A lysine on a loop, just beyond a strand that carries a phenylalanine, is the landmark of this binding site. The target is a thioesterase domain-containing protein from the Bacteroidota/Chlorobiota group, and the site also takes in neighboring strands, the first helix and the end of the chain. All structures and binding changes here are computational predictions, not observations.

Target sequence: MNEIEQKLKIIEESLTKFKFKVSGRVKFHEVDSYSIVHNLQYFYWLEWARIEYLRQLLSRESGKISIYEFPVMSAHAEIDYFNTASFDDAYEVFTRISFIKNSSFGFENIIRLESGLLLAKASIVLVNINFKTRQPERISDEIRELVRNYEGENVLFID

Starting minibinder (81 residues): MSKLARKLIENAVQLIGQGAELRIEIGGELVPVETEEEVLALFEEYPDVTSANRILTDANGYEISAPYTKYDIKELEEEEQ

Structure prediction before any mutation:
């Protein structure tokens, strides 16, 4: 098994760690003149998926937390591209929080076609901020508990 | 030893204690660490570290990159004031 095939197999086997996904179809405006999704478009899908993830996560307790009460800024992004997608392909974005530090936390994302073809793997780091000062702020115990309850042993607490 | 280096050591030891398979990217090298002694030895070689990455690997071989960002460094600087 070559290196890329082994990597894709590891990613496929790791999908069992992902409890959340969003689904969509490639829209006409998301492709270039060759009918291929532009690589930058994957970042919009990643943002959509993590907002939907956070929206559902933050609503799980009575007295739910609004997404506006959890302001974040992007601090780091990595993405590996495996395959391309075309207009009208049905795709899925699997999303989970993989680690939490004092003020920052990480998302792991896997993008694939509904056919099972892997498109990309991404790691995104976000920082919880104070809205007025724009300074890093500790992620609250309430949010940490929500993440712990949802992700279980698949999330690492660092700090 | 720098404030960043001390924090990196603390976090690495914590991750090892949680059973994470850990590699640290520092000085252009990606170094596996399994024990507190290995972490300390690594940072003795790089006592004035200004940036580092951490690669966490699960039992299946899935890798997660958890770098220290400029916001992490800023947070450490503010804690010392």
């Amino acid at each position: 098994m070559n290196e890329i095939e082994q990597k894709l197999k590891i990613i496929e086997e790791s999908l069992t760690k992902f409890k959340f996904k969003v689904s969509g179809r490639v829209k006409f405006h998301e492709v270039d003149s060759y009918s291929i999704v532009h690589n930058l478009q994957y970042f919009y899908w990643l943002e959509w998926a993590r907002i939907e993830y956070l929206r559902q996560l933050l609503s799980r307790e009575s007295g739910k937390i609004s997404i506006y009460e959890f302001p974040v800024m992007s601090a780091h992004a990595e993405i590996d591209y495996f395959n391309t997608a075309s207009f009208d392909d049905a795709y899925e974005v699997f999303t989970r929080i993989s680690f939490i530090k004092n003020s920052s936390f990480g998302f792991e994302n896997i993008i694939r076609l509904e056919s099972g073809l892997l498109l990309a793997k991404a790691s995104i780091v976000l920082v919880n901020i104070n809205f007025k000062t724009r300074q890093p702020e500790r992620i609250s115990d309430e949010i940490r508990e929500l993440v712990r309850n949802y992700e279980g042993e698949n999330v690492l607490f660092i700090d | 030893m720098s404030k960043l280096a001390r924090k990196l050591i603390e976090n690495a030891v914590q991750l090892i204690g949680q059973g994470a398979e850990l590699r640290i990217e520092i000085g252009g090298e990606l170094v596996p660490v399994e024990t507190e002694e290995e972490v300390l030895a690594l940072f003795e070689e790089y006592p004035d570290v200004t940036s580092a990455n951490r690669i966490l690997t699960d039992a299946n071989g899935y890798e997660i990159s958890a770098p220290y960002t400029k916001y992490d460094i800023k947070e450490l600087e503010e804690e010392e004031q």

In the starting model, the binder's strand 4 lies across target S98, F99 and K101. Its helix 1 meets the target's last residues, F157 to D159, and its helix 3 lies near target N102, S103 and P136. Every mutation is in the binder, and each variant is compared with the running best, initially the starting design.

What does N11H/E78Q, in helices 1 and 3, do to binding?

Prediction: The pair is expected to enhance affinity. Histidine rests against target I158, as asparagine did. Binder Q78 keeps the glutamate's faint contact with target Q135 and also grazes P136, while binder Q14 loses its hydrogen bond to the target's F157 backbone. These small shifts do not explain the gain or assign it to either mutation. Both are carried forward.

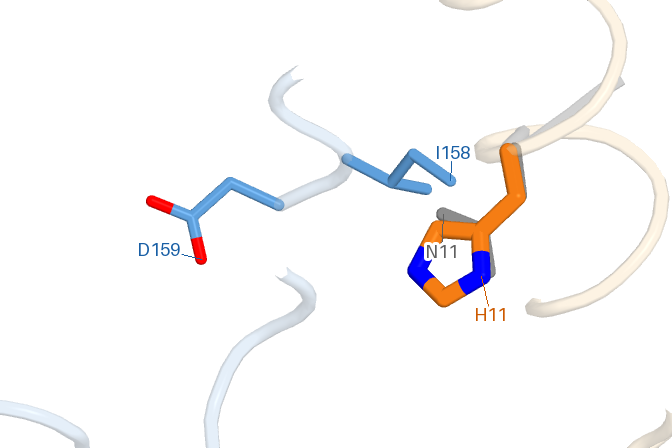
N11H beside target I158 and D159, with the old side chain in gray, the new one in orange and target residues in blue. Throughout, dashed lines are the polar contacts of just the one model drawn; the text counts only contacts that most of the models share.

How does R54F/I73L/K74Q, in strand 3 and helix 3, compare?

Prediction: This variant is predicted to bind much more tightly. R54 sat close to target K101, positive beside positive, so replacing it plausibly relieves repulsion, although F54 finds no lasting partner. Position 73 stays clear of the target, and Q74 lies against target P136 as the lysine did. Binder P67 gains contact with target V125, and binder Y68 with K101. No mutation is tested alone, and all three join the running best.

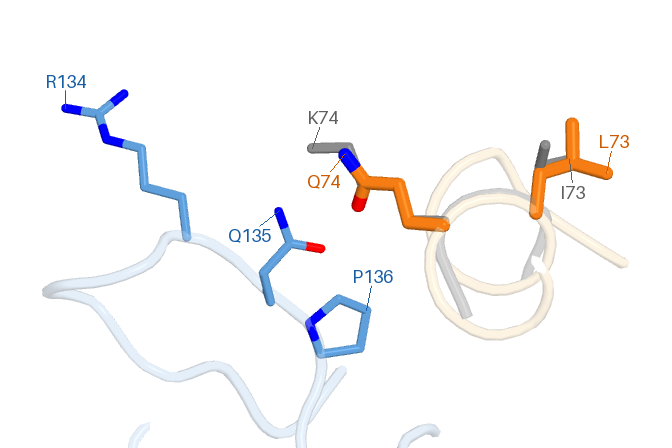
K74Q and I73L, shown with target R134, Q135 and P136.

What happens with Q18N in helix 1 and G61I in strand 4?

Prediction: Together they are predicted to be strongly deleterious, and the model cannot place the binder reliably. Q18 had hydrogen-bonded to the target's F157 backbone, which a shorter asparagine might not reach. G61 only grazed target I10, and a branched side chain might crowd that spot or strain the backbone. Either could be responsible, and neither is kept.

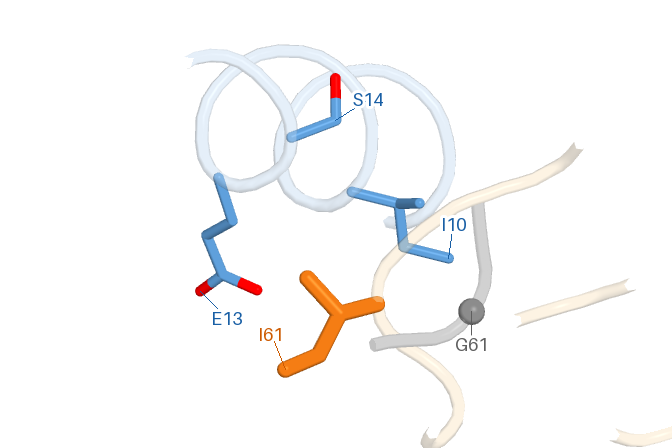
G61I, shown with target I10, E13 and S14.

What is the effect of L15I in helix 1?

Prediction: The mutation is predicted to be neutral. Leucine touched target L156 and I158, whereas isoleucine touches only I158. Elsewhere, binder Q78 gains a hydrogen bond to target Q135. Either hydrophobic shape seems adequate here, and the running best keeps L15.

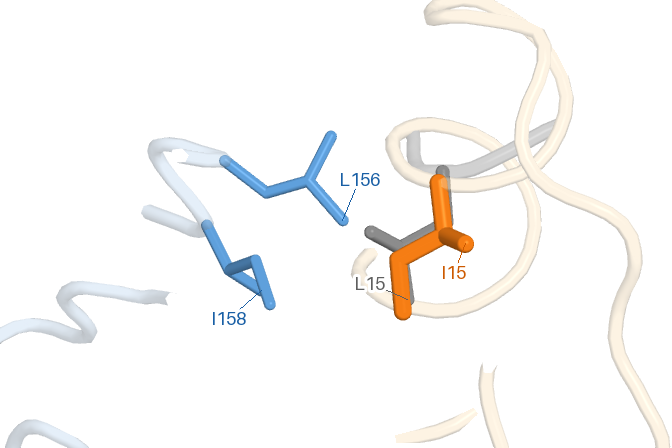
L15I next to target L156 and I158.

How does G61P/Y71S, in strand 4 and helix 3, fare?

Prediction: It is expected to be a far weaker binder, with no dependable docked structure. Y71 had covered target A75, V127, I129 and P136, a nonpolar patch that serine is too small to span. Proline restricts the backbone where glycine, lightly touching target I10, allowed freedom. Both variants that replace G61 lose a clear binding mode, but each carries another mutation, so the glycine's role remains uncertain. The pair is discarded.

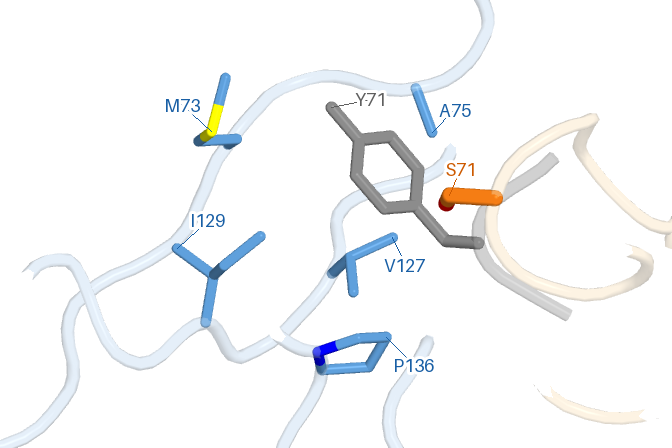
Y71S laid onto the earlier design's pose, with target M73, A75, V127, I129 and P136.

What does A59E do in the loop between strands 3 and 4?

Prediction: This mutation is predicted to be beneficial. Alanine had no regular partner, while glutamate forms a salt bridge with target K17, which binder D58 also engages. Binder Q14 regains its bond to the target's F157 backbone, and binder L56 meets target L156. A longer, polar side chain may suit this spot beside a lysine, though the gain need not come from the salt bridge itself. E59 enters the running best.

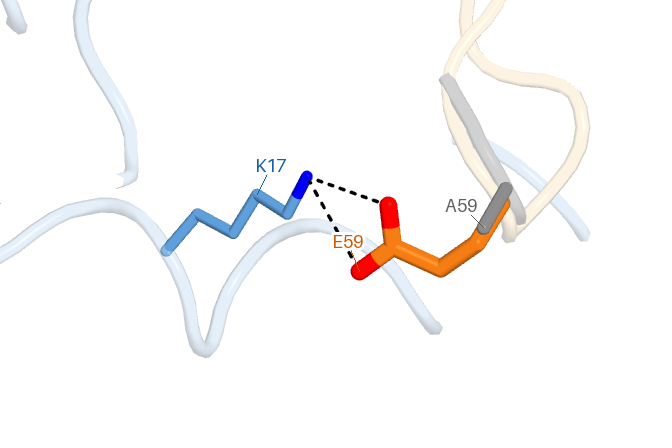
A59E beside target K17.

What follows from E10Y/E75H, in helices 1 and 3?

Prediction: The pair is expected to reduce affinity sharply. Position 10 just brushes target D159 before and after. Binder E75 hydrogen-bonded to target N102 and S103, and histidine holds only N102. Binder Y71 shifts from target I129 toward M73, and binder Q14 and Q78 lose bonds to the target backbone. The weaker hold on the loop is a likely contributor, though E10Y may share the cost. Neither is retained.

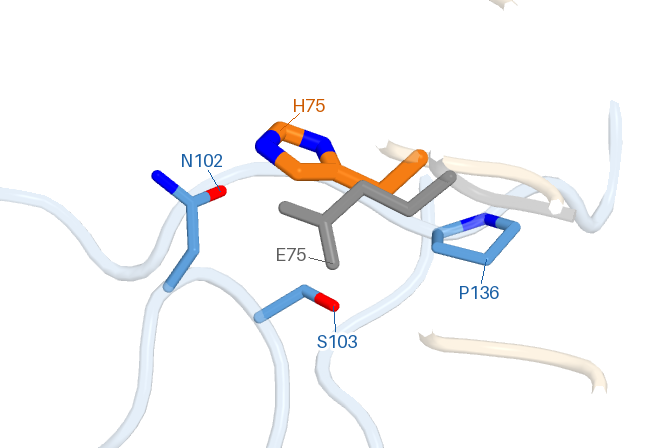
E75H with target N102, S103 and P136.

How does Q14I, in helix 1, affect binding?

Prediction: Affinity is expected to stay about the same. Glutamine hydrogen-bonded to the backbone of target F157 and D159, and isoleucine merely skims them. Binder L56 also loses target L156. These bonds at the chain's end apparently add little, perhaps because water can satisfy the same groups. Q14 stays.

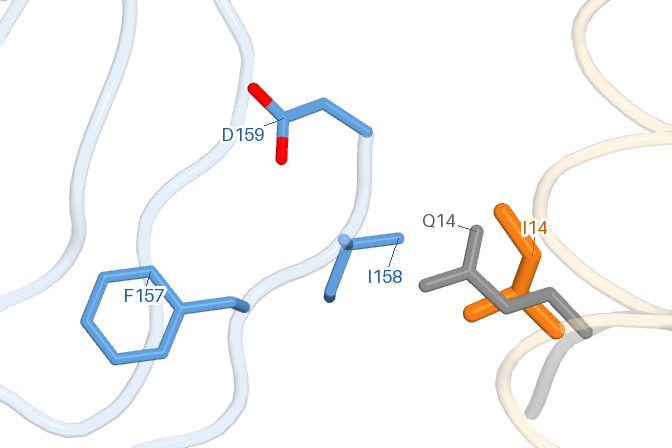
Q14I near target F157, I158 and D159.

What comes of L56W/D58W in strand 3?

Prediction: Much weaker binding is predicted. W56 keeps the leucine's contact with target L156 and adds I158, but W58 gives up the aspartate's salt bridge to target K17 and finds no replacement. Binder Q14 loses its bond to target F157, and binder Y71 loses target I129. Lost charge pairing and added bulk may both matter, and the variant is dropped.

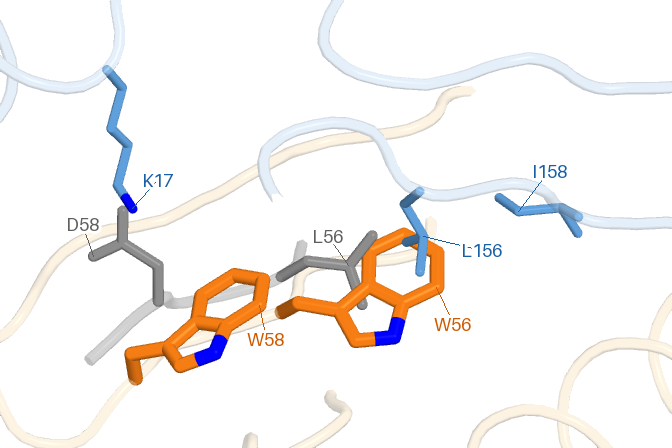
L56W and D58W, shown with target K17, L156 and I158.

How does H11D/E59A/Y62Q, spanning helix 1, a loop and strand 4, compare?

Prediction: This variant is expected to be a weaker binder. Y62 lay against target I11, S14, E108 and K121 and hydrogen-bonded to E108. Glutamine keeps S14, touches I10 and bonds to K17, leaving the rest uncovered. Binder A59 cannot pair with target K17, binder D11 keeps target I158 but loses D159, and binder S65 loses its bond to target E78. Reverting position 59 undoes an earlier gain, so the tyrosine's share is unknown. None is carried forward.

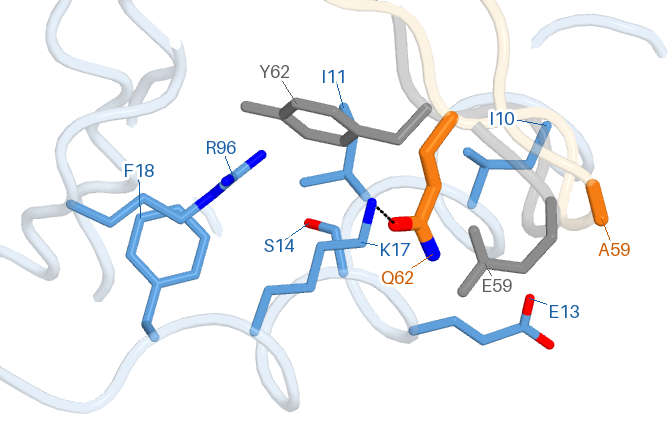
Y62Q and E59A with target I10, I11, E13, S14, K17, F18 and R96.

What happens when the loop mutations A20K/V49A accompany Q74M in helix 3?

Prediction: The combination is predicted to be neutral. Binder K20 reaches target L156, which alanine did not, and position 49 remains away from the target. In the running best, Q74 hydrogen-bonds to target Q135 and the R134 backbone. Methionine loses those bonds but still rests against Q135 and P136, while binder Y71 loses P136. Gains and losses may cancel, or all may be minor. The running best is unchanged.

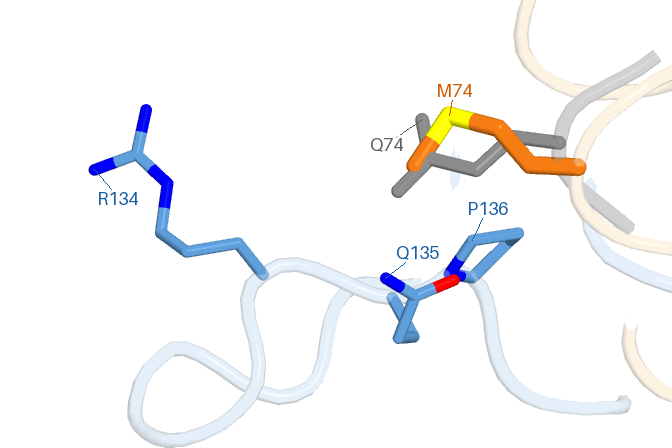
Q74M beside target R134, Q135 and P136.

What is the effect of E75R in helix 3?

Prediction: On its own, this mutation is predicted to be highly deleterious. Arginine bonds to target N102 but only leans against S103, losing the glutamate's hydrogen bond there. Binder Y71 again trades target I129 for M73, and binder Q78 loses the target's P136 backbone. New contacts from binder A66 and T69 do not compensate. The loop, which includes target K101, seems to prefer an acidic hydrogen-bond acceptor, and E75 is retained.

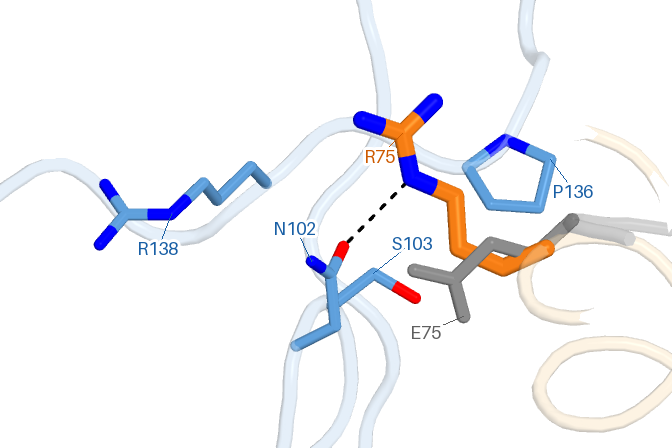
E75R with target N102, S103, P136 and R138.

What does Q74L, also in helix 3, change?

Prediction: No appreciable change in affinity is expected. Leucine gives up the glutamine's hydrogen bonds to target R134 and Q135 and touches only P136. Binder Y71 and Q78 both lose their hold on that proline. As with methionine, the result suggests that the polar contacts at position 74 are dispensable. The running best keeps Q74.

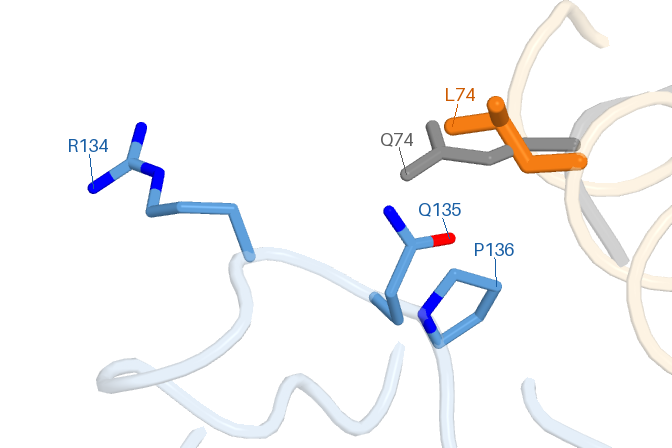
Q74L beside target R134, Q135 and P136.

How does H11I/N53Y/E75Q, in helix 1, strand 3 and helix 3, fare?

Prediction: It is predicted to bind far more weakly. Binder I11 keeps target I158 but loses D159. Binder Y53 lies against target E78 and hydrogen-bonds to it, where asparagine hardly reached. Binder Q75, though shaped like glutamate, still touches target N102 but no longer bonds to N102 or S103, and binder Y71 moves from target I129 to M73. This fits a need for negative charge at position 75, although the other mutations may contribute. All three are set aside.

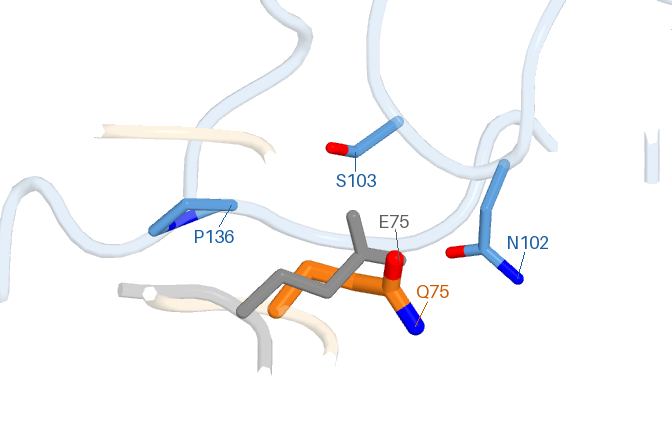
E75Q with target N102, S103 and P136.

What does Y71R do in helix 3?

Prediction: The mutation is expected to reduce affinity. Arginine keeps target V127 and P136 but loses A75 and I129, and binder Q74 and Q78 lose contacts with P136. Added contacts from binder L15, Q18 and A66 do not offset this. A flat aromatic ring probably covers the nonpolar patch better than a flexible, charged chain, so Y71 stays.

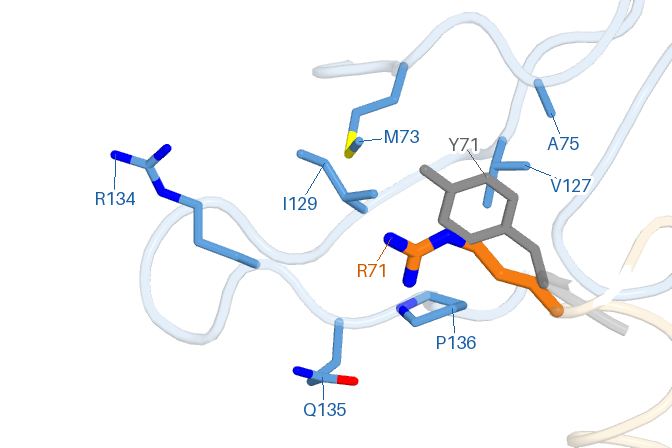
Y71R among target M73, A75, V127, I129, R134, Q135 and P136.

What follows from I64Y/A66Y in strand 4?

Prediction: The pair is predicted to be deleterious. Y64 adds target E108 to the isoleucine's contact with S98, and Y66 adds target K101 and I158 to the alanine's contact with F99. However, binder Q14, L56 and Q78 lose contacts with target F157, L156 and P136, respectively. The larger rings may prop the surfaces apart, so more local contact need not mean a better fit. Neither is adopted.

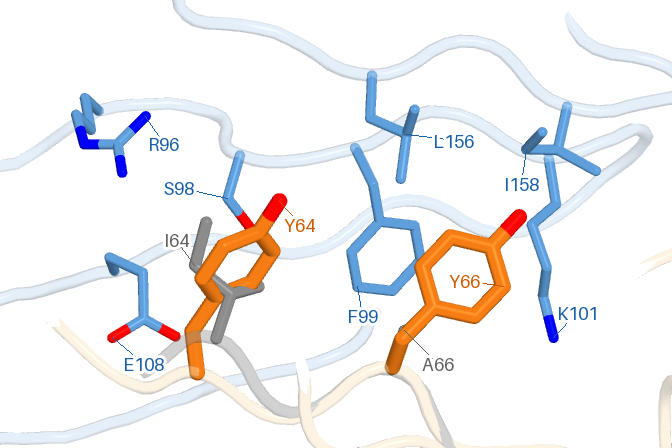
I64Y and A66Y with target R96, S98, F99, K101, E108, L156 and I158.

How does the loop mutation N60M combine with E75H in helix 3?

Prediction: This variant is predicted to bind more weakly. Methionine settles against target E13, S14 and K17, which asparagine only skimmed. H75 bonds to target N102 and touches P136 but again lacks the bond to S103, and binder Y71 again leaves target I129 for M73. Binder D72 and E79 gain bonds to target S104 and N102. The loss is milder than with E10Y/E75H, but whether M60 helps or Y10 hurts is unresolved. The pair is not kept.

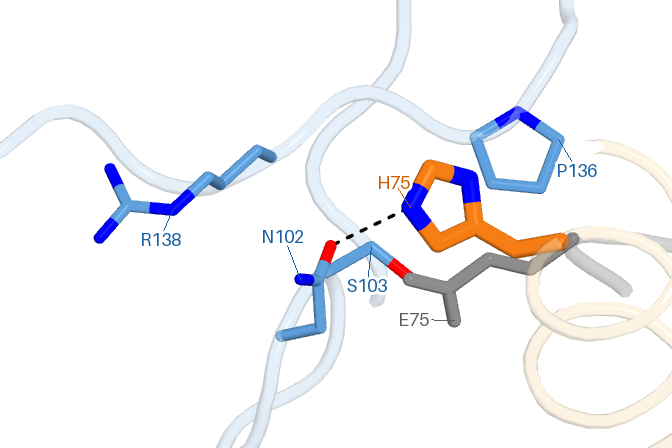
E75H with target N102, S103, P136 and R138.

What is the effect of E59Q in the loop after strand 3?

Prediction: It is predicted to be neutral. The salt bridge to target K17 disappears, and glutamine makes no persistent contact in its place. The earlier gain over alanine is therefore hard to attribute to charge alone. A longer polar residue may favor the loop's shape, but the contacts do not settle this. E59 remains.

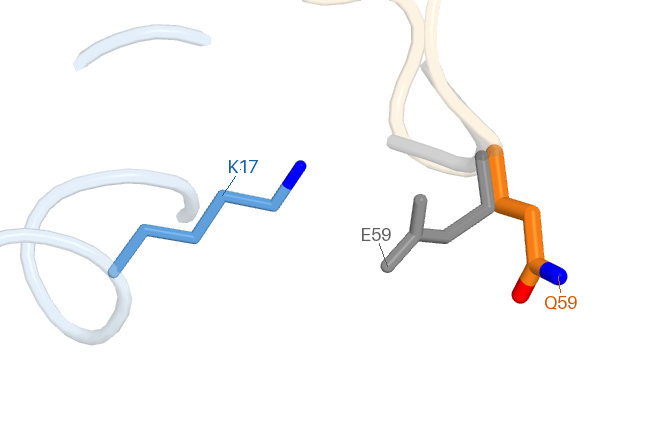
E59Q beside target K17.

What happens with D58L in strand 3?

Prediction: The result is expected to be a weaker binder. Leucine touches target K17 but cannot form the aspartate's salt bridge, and binder E59 loses its bridge too. Binder N60 gains a bond to target S14, while binder Q14 and L56 lose target F157 and L156. With the tryptophan variant, this suggests that D58 anchors the loop at K17 in a way hydrophobic residues cannot. D58 is retained.

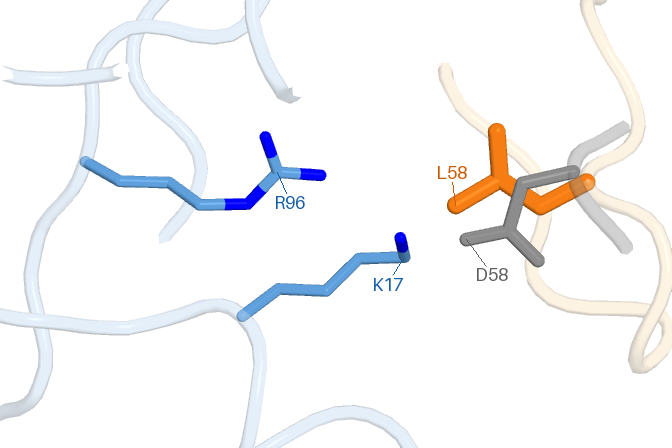
D58L with target K17 and R96.

The best design overall carries N11H/R54F/A59E/I73L/K74Q/E78Q. It is predicted to bind much more tightly than the starting design, and its interface is modelled with confidence.

Final sequence: MSKLARKLIEHAVQLIGQGAELRIEIGGELVPVETEEEVLALFEEYPDVTSANFILTDENGYEISAPYTKYDLQELEQEEQ

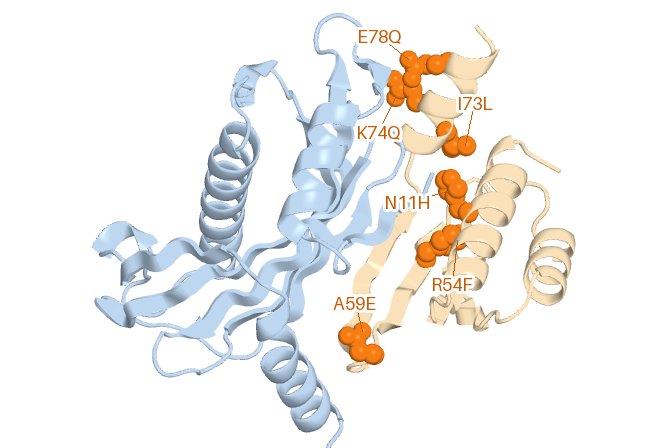
The final complex, with the target in pale blue, the binder in pale orange and the side chains that differ from the start as orange spheres.

For this target, the predictions favor an acidic residue at binder position 75, hydrogen-bonded to target N102 and S103, and another at position 58, paired with target K17. They favor an aromatic ring at binder position 71, over target A75, V127, I129 and P136. Binder position 59 does better with glutamate than alanine, and glutamine serves about as well.

Evidence from combined mutations, which is less certain, supports keeping binder Y62 against the target's first helix and E108, glycine at 61, and compact side chains at 64 and 66, facing target S98 and F99. It also supports an uncharged residue at binder position 54, near target K101. Binder positions 14, 15 and 74 tolerate the hydrophobic replacements tried. The predictions argue against neutralizing or reversing the charge at 75, placing hydrophobic residues at 58, and adding large rings along strands 3 and 4 at the expense of existing contacts.